Student: What surface does this nanobody cover on its target, a carrier domain-containing protein from Gemmatimonadota?

The target sequence: MAGTESRLRALINEHLDLGREPSLDGGFAESGVSSVDAVAFMRIVEREFDVSIPPEDCGKIATFGELVAHLDSKIG

The starting nanobody: QLQLVESGGGLVQAGGSLRLSCTASGSPHTMGWFRQGPGKEREFVAVIDVRSGHTFYVDSVKGRFTISRDNAKNTLYLQMNSLKSEDTAVYYCAALTESGIWAPYWGKGTRVTVSS

Modelled complex:
Amino acid sequence: MAGTESRLRALINEHLDLGREPSLDGGFAESGVSSVDAVAFMRIVEREFDVSIPPEDCGKIATFGELVAHLDSKIG
Amino acid sequence: QLQLVESGGGLVQAGGSLRLSCTASGSPHTMGWFRQGPGKEREFVAVIDVRSGHTFYVDSVKGRFTISRDNAKNTLYLQMNSLKSEDTAVYYCAALTESGIWAPYWGKGTRVTVSS
Repeated sequence: MAGTESRLRALINEHLDLGREPSLDGGFAESGVSSVDAVAFMRIVEREFDVSIPPEDCGKIATFGELVAHLDSKIG
Repeated sequence: QLQLVESGGGLVQAGGSLRLSCTASGSPHTMGWFRQGPGKEREFVAVIDVRSGHTFYVDSVKGRFTISRDNAKNTLYLQMNSLKSEDTAVYYCAALTESGIWAPYWGKGTRVTVSS
């Protein structure tokens, strides 16, 4: 059973192609991801986890670690 | 403070076209459109990076809607073609902040009604 962090890391590796292991202390900007690619990635996340992440919630999520916490709160 | 004002909505027959506009008081690097249909949550429609021209669309509008920007007029557009009844919604303009987070600058929106 893969946890939220492992599932998110798999999506990052598959869809963002950072060329390195993603740091959960950083976000899209620190990882060199364009704003448009970040928006597109969040649609993939919503689909994978079967959740809604409206713009109001996106404003509270600055790092991938915070995204993991947010997803845990929605799927629990 | 960034302010966004949407306009251009109206009543249109299925298969028709409309062009929405959004004027911005600032110069955000990335802008987009969301919509909220009757009884539904607000959903993402399209986004554009105004510097590179890079765009992304939700699948249900891809090929029918085009997002664009007139940098000289600081105006965002959404050209909507081949409209369907399921496109009926209030459309909201949005911008990403400097930190890449969607700014919550929702105005009243502009209503689009597609009749059969």

Tutor: A largely helical one. Target V36, V39, A40 and R43 meet binder F44, V47 and F56, while target P55, C58 and G59 meet the binder's framework and third hypervariable loop, CDR3. Numbering is sequential along each chain. All structures and binding effects here are computed, not measured.

Student: What does S99G, in CDR3, do to the binder's affinity?

Tutor: Nothing meaningful; predicted affinity holds steady. Serine has no consistent target contact, and glycine only grazes target F28 and A29. The parent sequence, meaning the best design so far, stays unchanged.

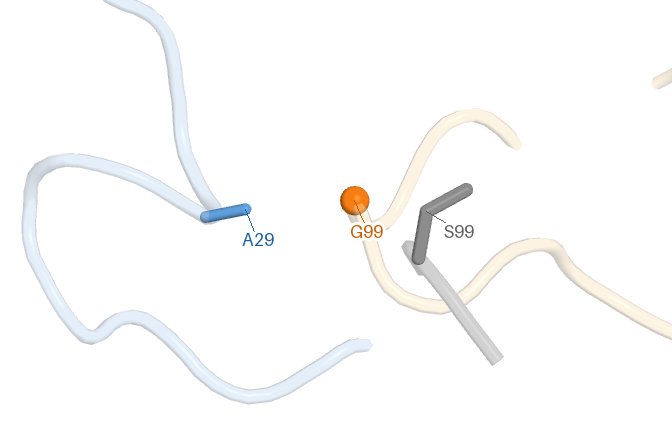
S99G near target A29, with the old binder laid onto the new pose (old side chain gray, new orange, target blue). Dashes in these pictures mark polar contacts in a single prediction; some don't hold up in repeat predictions, and the text doesn't count them.

Student: Is I48L+A103F predicted to bind more strongly?

Tutor: Yes, and it becomes the parent sequence. Binder position 48, in CDR2, brushes target V36 either way. In CDR3, A103 has no steady contact, whereas F103 rests on target V39. Binder G100 gains a backbone hydrogen bond to target S35, and binder I101 reaches target F28 and A38, though binder H54 leaves V36. The ring may help seat the loop, but neither change is tested alone.

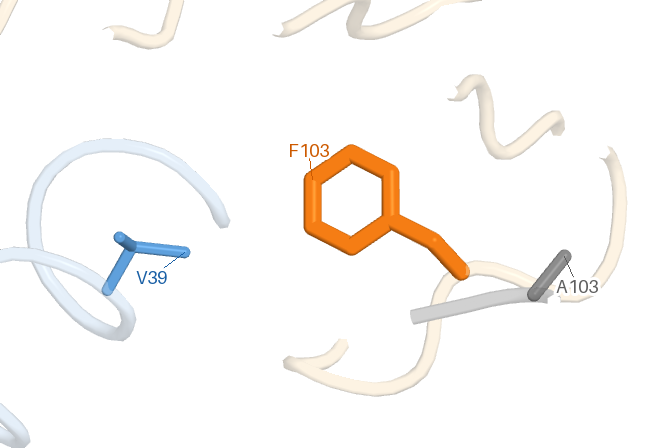
A103F beside target V39.

Student: Could L48R+F56I cost the binder some grip?

Tutor: Yes, the modelled grip loosens. Binder position 48 still only skims target V36. Just past CDR2, F56 lies against target A40 and R43; isoleucine keeps A40 but trades R43 for V36 and V39. Binder H54 also regains V36 and hydrogen-bonds to target D37. Losing the ring or adding the charge may outweigh those gains.

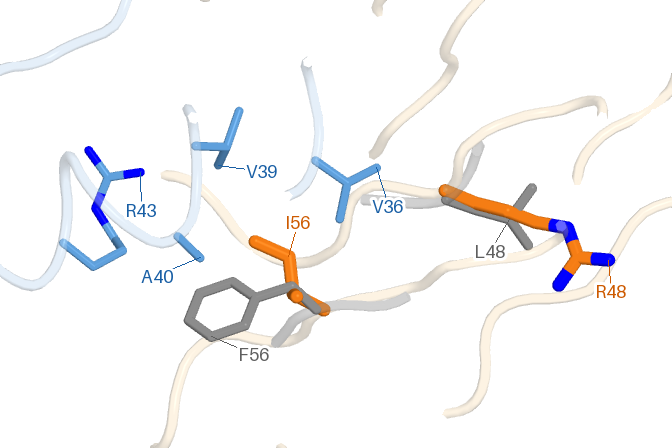
L48R+F56I with target V36, V39, A40 and R43.

Student: What does L48D+F56S do to affinity?

Tutor: It lowers predicted affinity sharply. No reliable binding arrangement emerges, so there are no new contacts to read. Serine removes the ring covering target A40 and R43, and aspartate puts charge at a possibly inward-facing binder position. Either could be responsible.

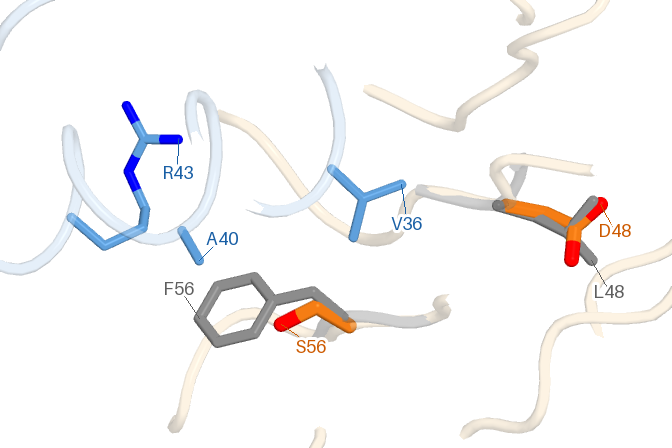
L48D+F56S laid onto the parent's pose, with target V36, A40 and R43.

Student: Is the I101T design expected to bind more strongly?

Tutor: No, it appears to bind more weakly. In CDR3, I101 nestles among target F28, A38, M42 and C58, and threonine loses C58. A smaller, more polar side chain probably suits this hydrophobic pocket less well.

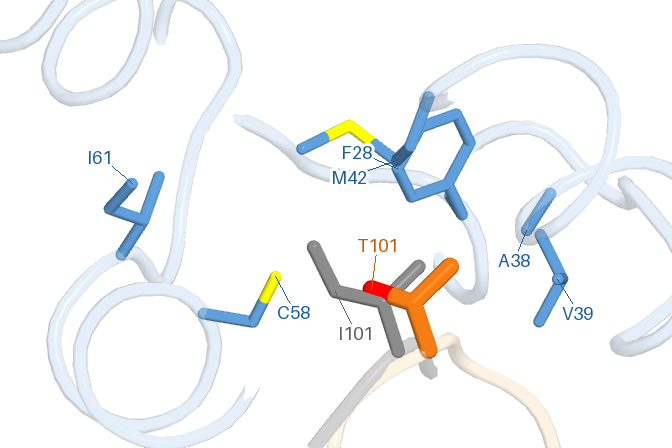
I101T among target F28, A38, M42 and C58.

Student: Could F56Y weaken the binder's hold?

Tutor: No, the predicted hold stays as before, and the parent sequence keeps F56. Tyrosine covers the same target A40 and R43, suggesting that the ring does the work and the hydroxyl adds little.

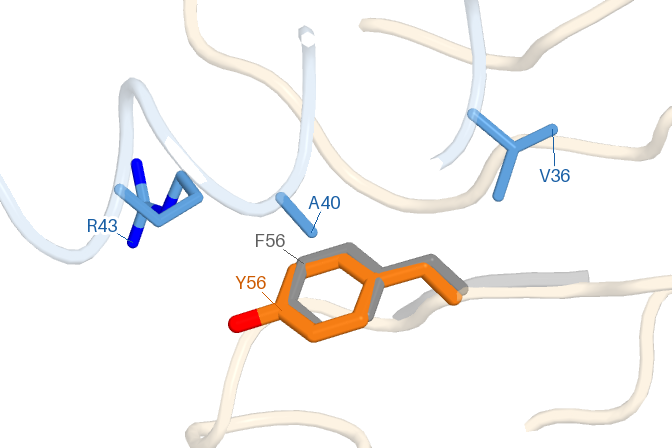
F56Y beside target V36, A40 and R43.

Student: How does F56P affect affinity?

Tutor: Computed affinity falls steeply, and the binder cannot be placed with confidence. Proline lacks the aromatic face that meets target A40 and R43, and its constrained backbone may also distort the binder's strand.

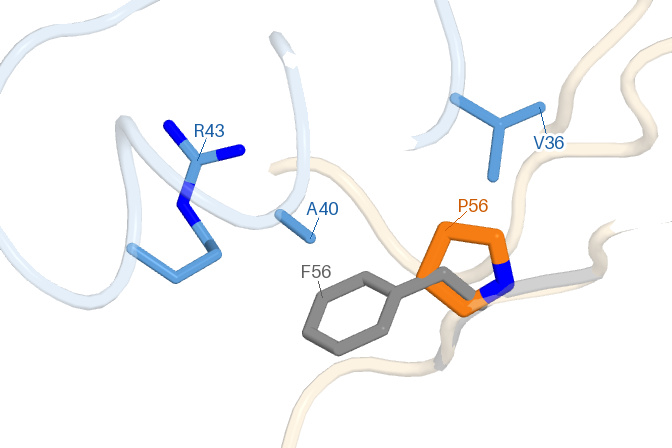
F56P laid onto the parent's pose, near target V36, A40 and R43.

Student: Is I101M predicted to strengthen binding?

Tutor: No, binding appears weaker. Methionine keeps target F28, M42 and C58 but exchanges A38 for I61. Being hydrophobic seems insufficient here; the pocket may prefer isoleucine's stiffer, branched shape.

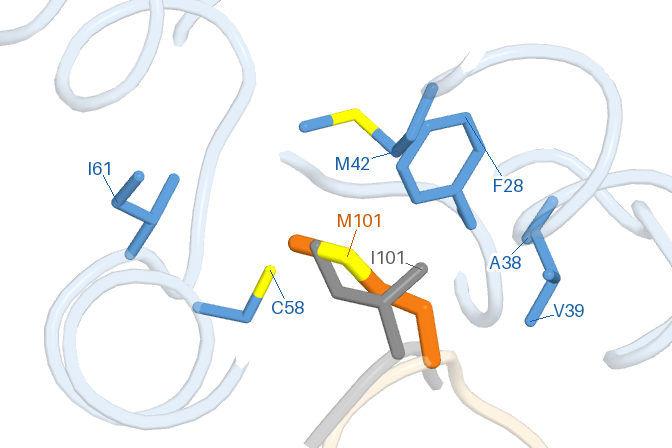
I101M among target F28, A38, M42, C58 and I61.

Student: Could F56R+E98D cost some grip?

Tutor: Yes, the predicted grip loosens. Binder R56 keeps target A40, adds V36 and forms a salt bridge with D37, but leaves R43. Binder V47 also loses target V39, while CDR3 position 98 grazes target S35 either way. The salt bridge may not repay the lost packing, though E98D could contribute.

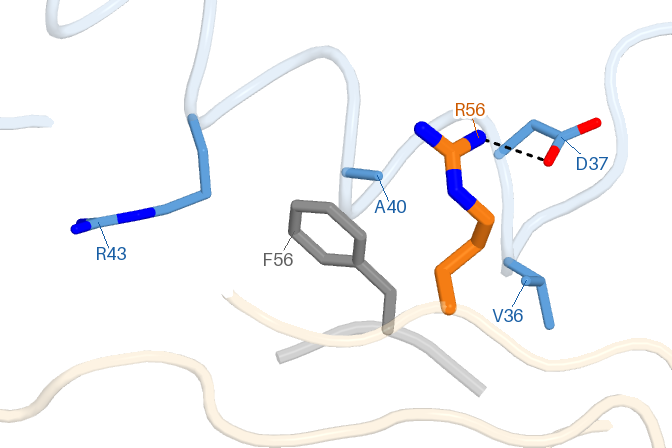
F56R with target V36, D37, A40 and R43.

Student: What does V47F+W102I do to affinity?

Tutor: It greatly lowers expected affinity, leaving no trustworthy pose. In the parent sequence, V47, bordering CDR2, touches target V36 and V39, and W102 in CDR3 covers target C58 and G59. Phenylalanine may crowd the first patch, or isoleucine may cover the second poorly; the effects cannot be separated.

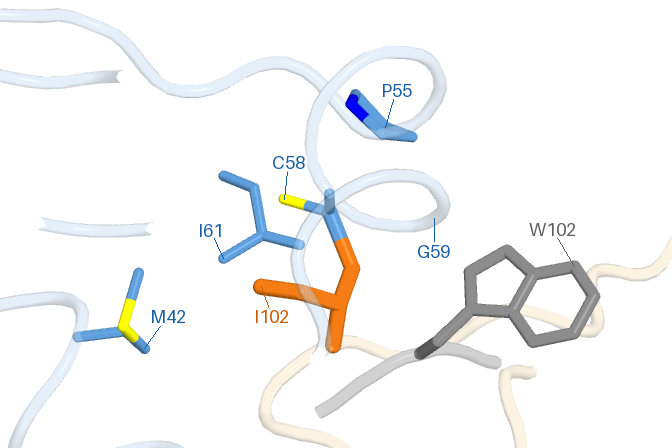
W102I near target M42, P55, C58, G59 and I61.

Student: Is the W102Y design predicted to bind more strongly?

Tutor: Yes, it appears to, and W102Y joins the parent sequence. Both rings lie on target C58 and G59, so the contacts do not explain the gain. Perhaps the smaller ring fits more comfortably over the backbone that glycine leaves exposed.

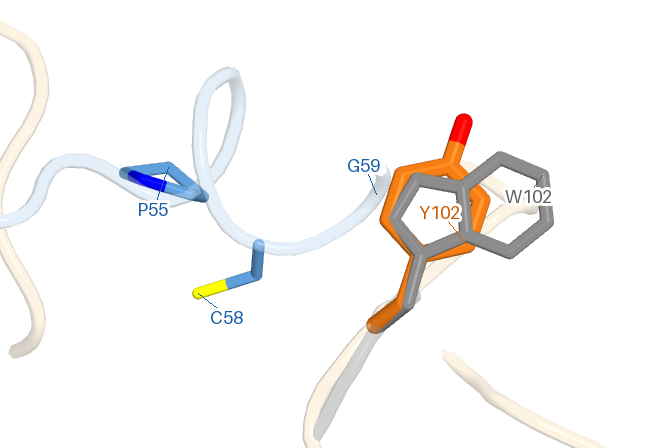
W102Y beside target P55, C58 and G59.

Student: Could G100H, in CDR3, loosen the grip?

Tutor: Yes, considerably in the prediction. Glycine's backbone hydrogen bond to target S35 gives way to histidine packing against target G59 and bonding to its backbone, and the binder shifts. Binder T30 and D49 now hydrogen-bond to S35, and binder F56 reaches target V36. However, binder F34 loses target P55, and binder E41 loses target S52 and P54. The original arrangement probably lacks room for histidine.

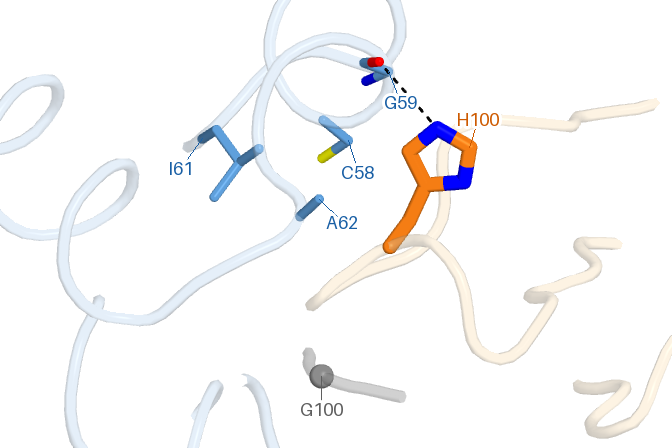
G100H near target C58, G59, I61 and A62, with the old binder laid onto the new pose.

Student: What happens to affinity with T55I+E98Q?

Tutor: It is predicted to drop. Binder position 55, in CDR2, skims target V36, and position 98 skims target S35, both before and after. These contacts offer no explanation, and neither change can be singled out.

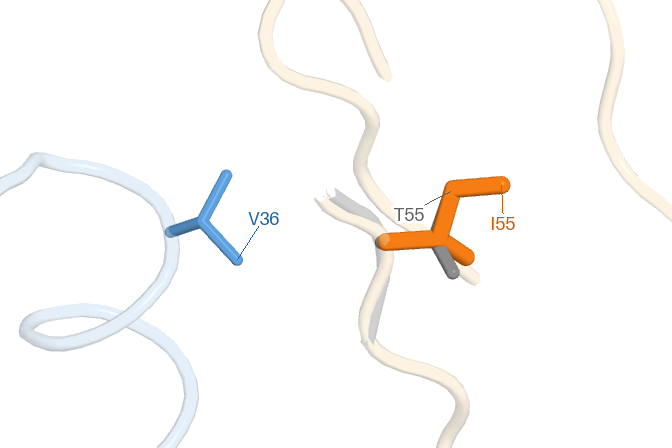
T55I beside target V36.

Student: Is G100S expected to bind more tightly?

Tutor: No, it appears to bind more weakly. The backbone hydrogen bond to target S35 survives, and binder S99 gains one to the backbone of target V33, but binder D59 loses its salt bridge with target R47. Even a small side chain here may disturb how the binder sits.

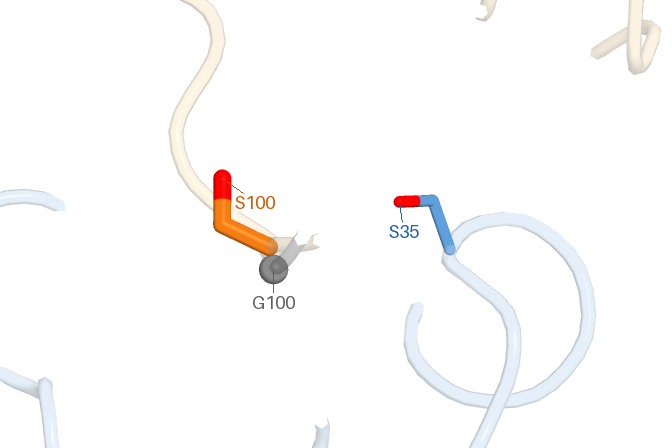
G100S beside target S35.

Student: What does D49I, in CDR2, do to affinity?

Tutor: It lowers modelled affinity severely, with no dependable placement on the target. D49 makes only glancing contact with target V36, which hardly explains so large a loss. Aspartate may instead support the loop's shape through polar interactions that isoleucine cannot make.

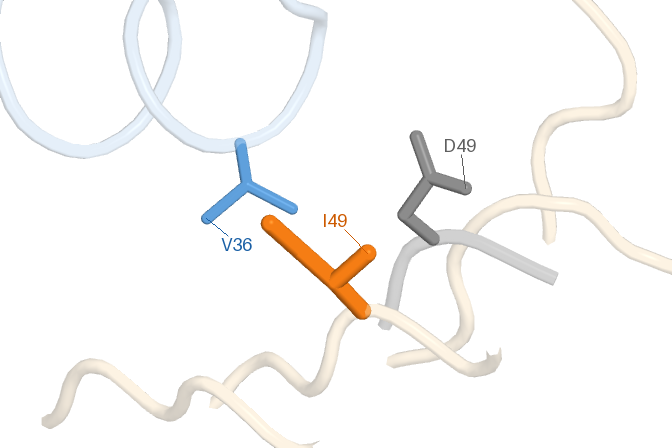
D49I near target V36.

Student: Could S99G, now on the current parent sequence, cost any grip?

Tutor: No, the predicted grip tightens, and the change is kept. S99 brushes target A29 and S35, and glycine only S35, so added contact is not the reason. Since the same change is neutral in the starting design, glycine's backbone freedom may help only in the altered loop carrying Y102 and F103.

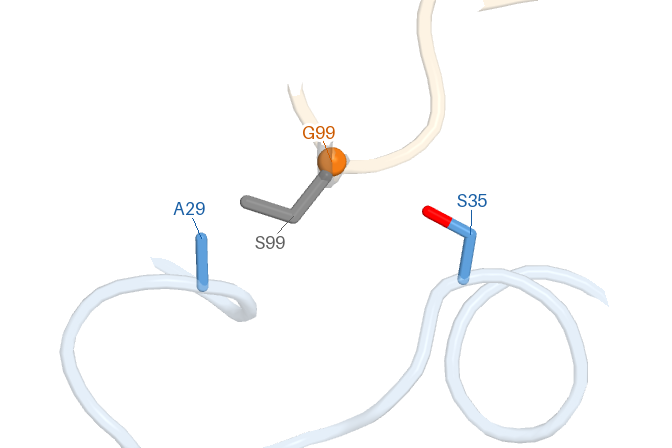
S99G with target A29 and S35.

Student: Which design ranks highest overall?

Tutor: The one carrying I48L+S99G+W102Y+A103F. It is predicted to bind far better than the start, with a confidently modelled interface.

Its sequence: QLQLVESGGGLVQAGGSLRLSCTASGSPHTMGWFRQGPGKEREFVAVLDVRSGHTFYVDSVKGRFTISRDNAKNTLYLQMNSLKSEDTAVYYCAALTEGGIYFPYWGKGTRVTVSS

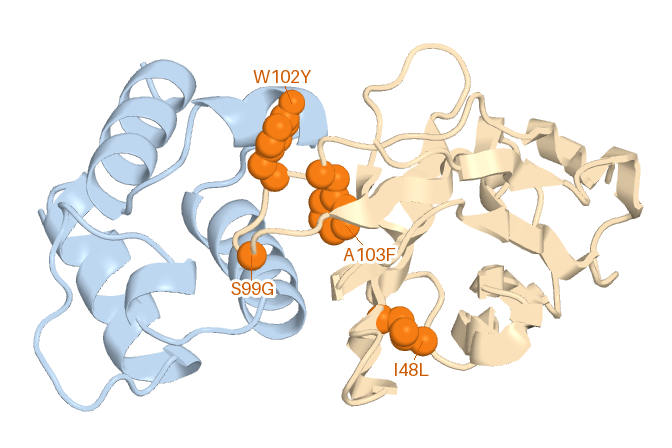
The whole final complex, with the target pale blue, the binder pale orange and side chains that differ from the start as orange spheres.

Student: So what does this target want from a binder?

Tutor: The predictions favor a closely fitted, largely hydrophobic CDR3. Binder I101 fills the pocket of target F28, A38, M42, C58 and I61, and does better than threonine or methionine. Tyrosine is preferred to tryptophan at 102, over target C58 and G59. Binder F103 covers target V39, though its benefit is seen only alongside L48. Glycine is favored at 100, whose backbone bonds to target S35, and in this loop at 99 too.

Elsewhere, they favor phenylalanine or tyrosine at binder position 56, against target A40 and R43. The best design also retains binder F44 and V47 around target V39, and binder F34 and W106 on target P55. Binder E41 hydrogen-bonds to target S52, and binder R42 forms a salt bridge with target E56. None of these retained residues is varied alone, so their preferences remain open.

The predictions argue against adding a side chain at binder position 100, removing the aromatic ring at 56, or replacing D49 with isoleucine. They also caution against choosing by contacts alone: a design can gain a hydrogen bond or salt bridge and still rank lower.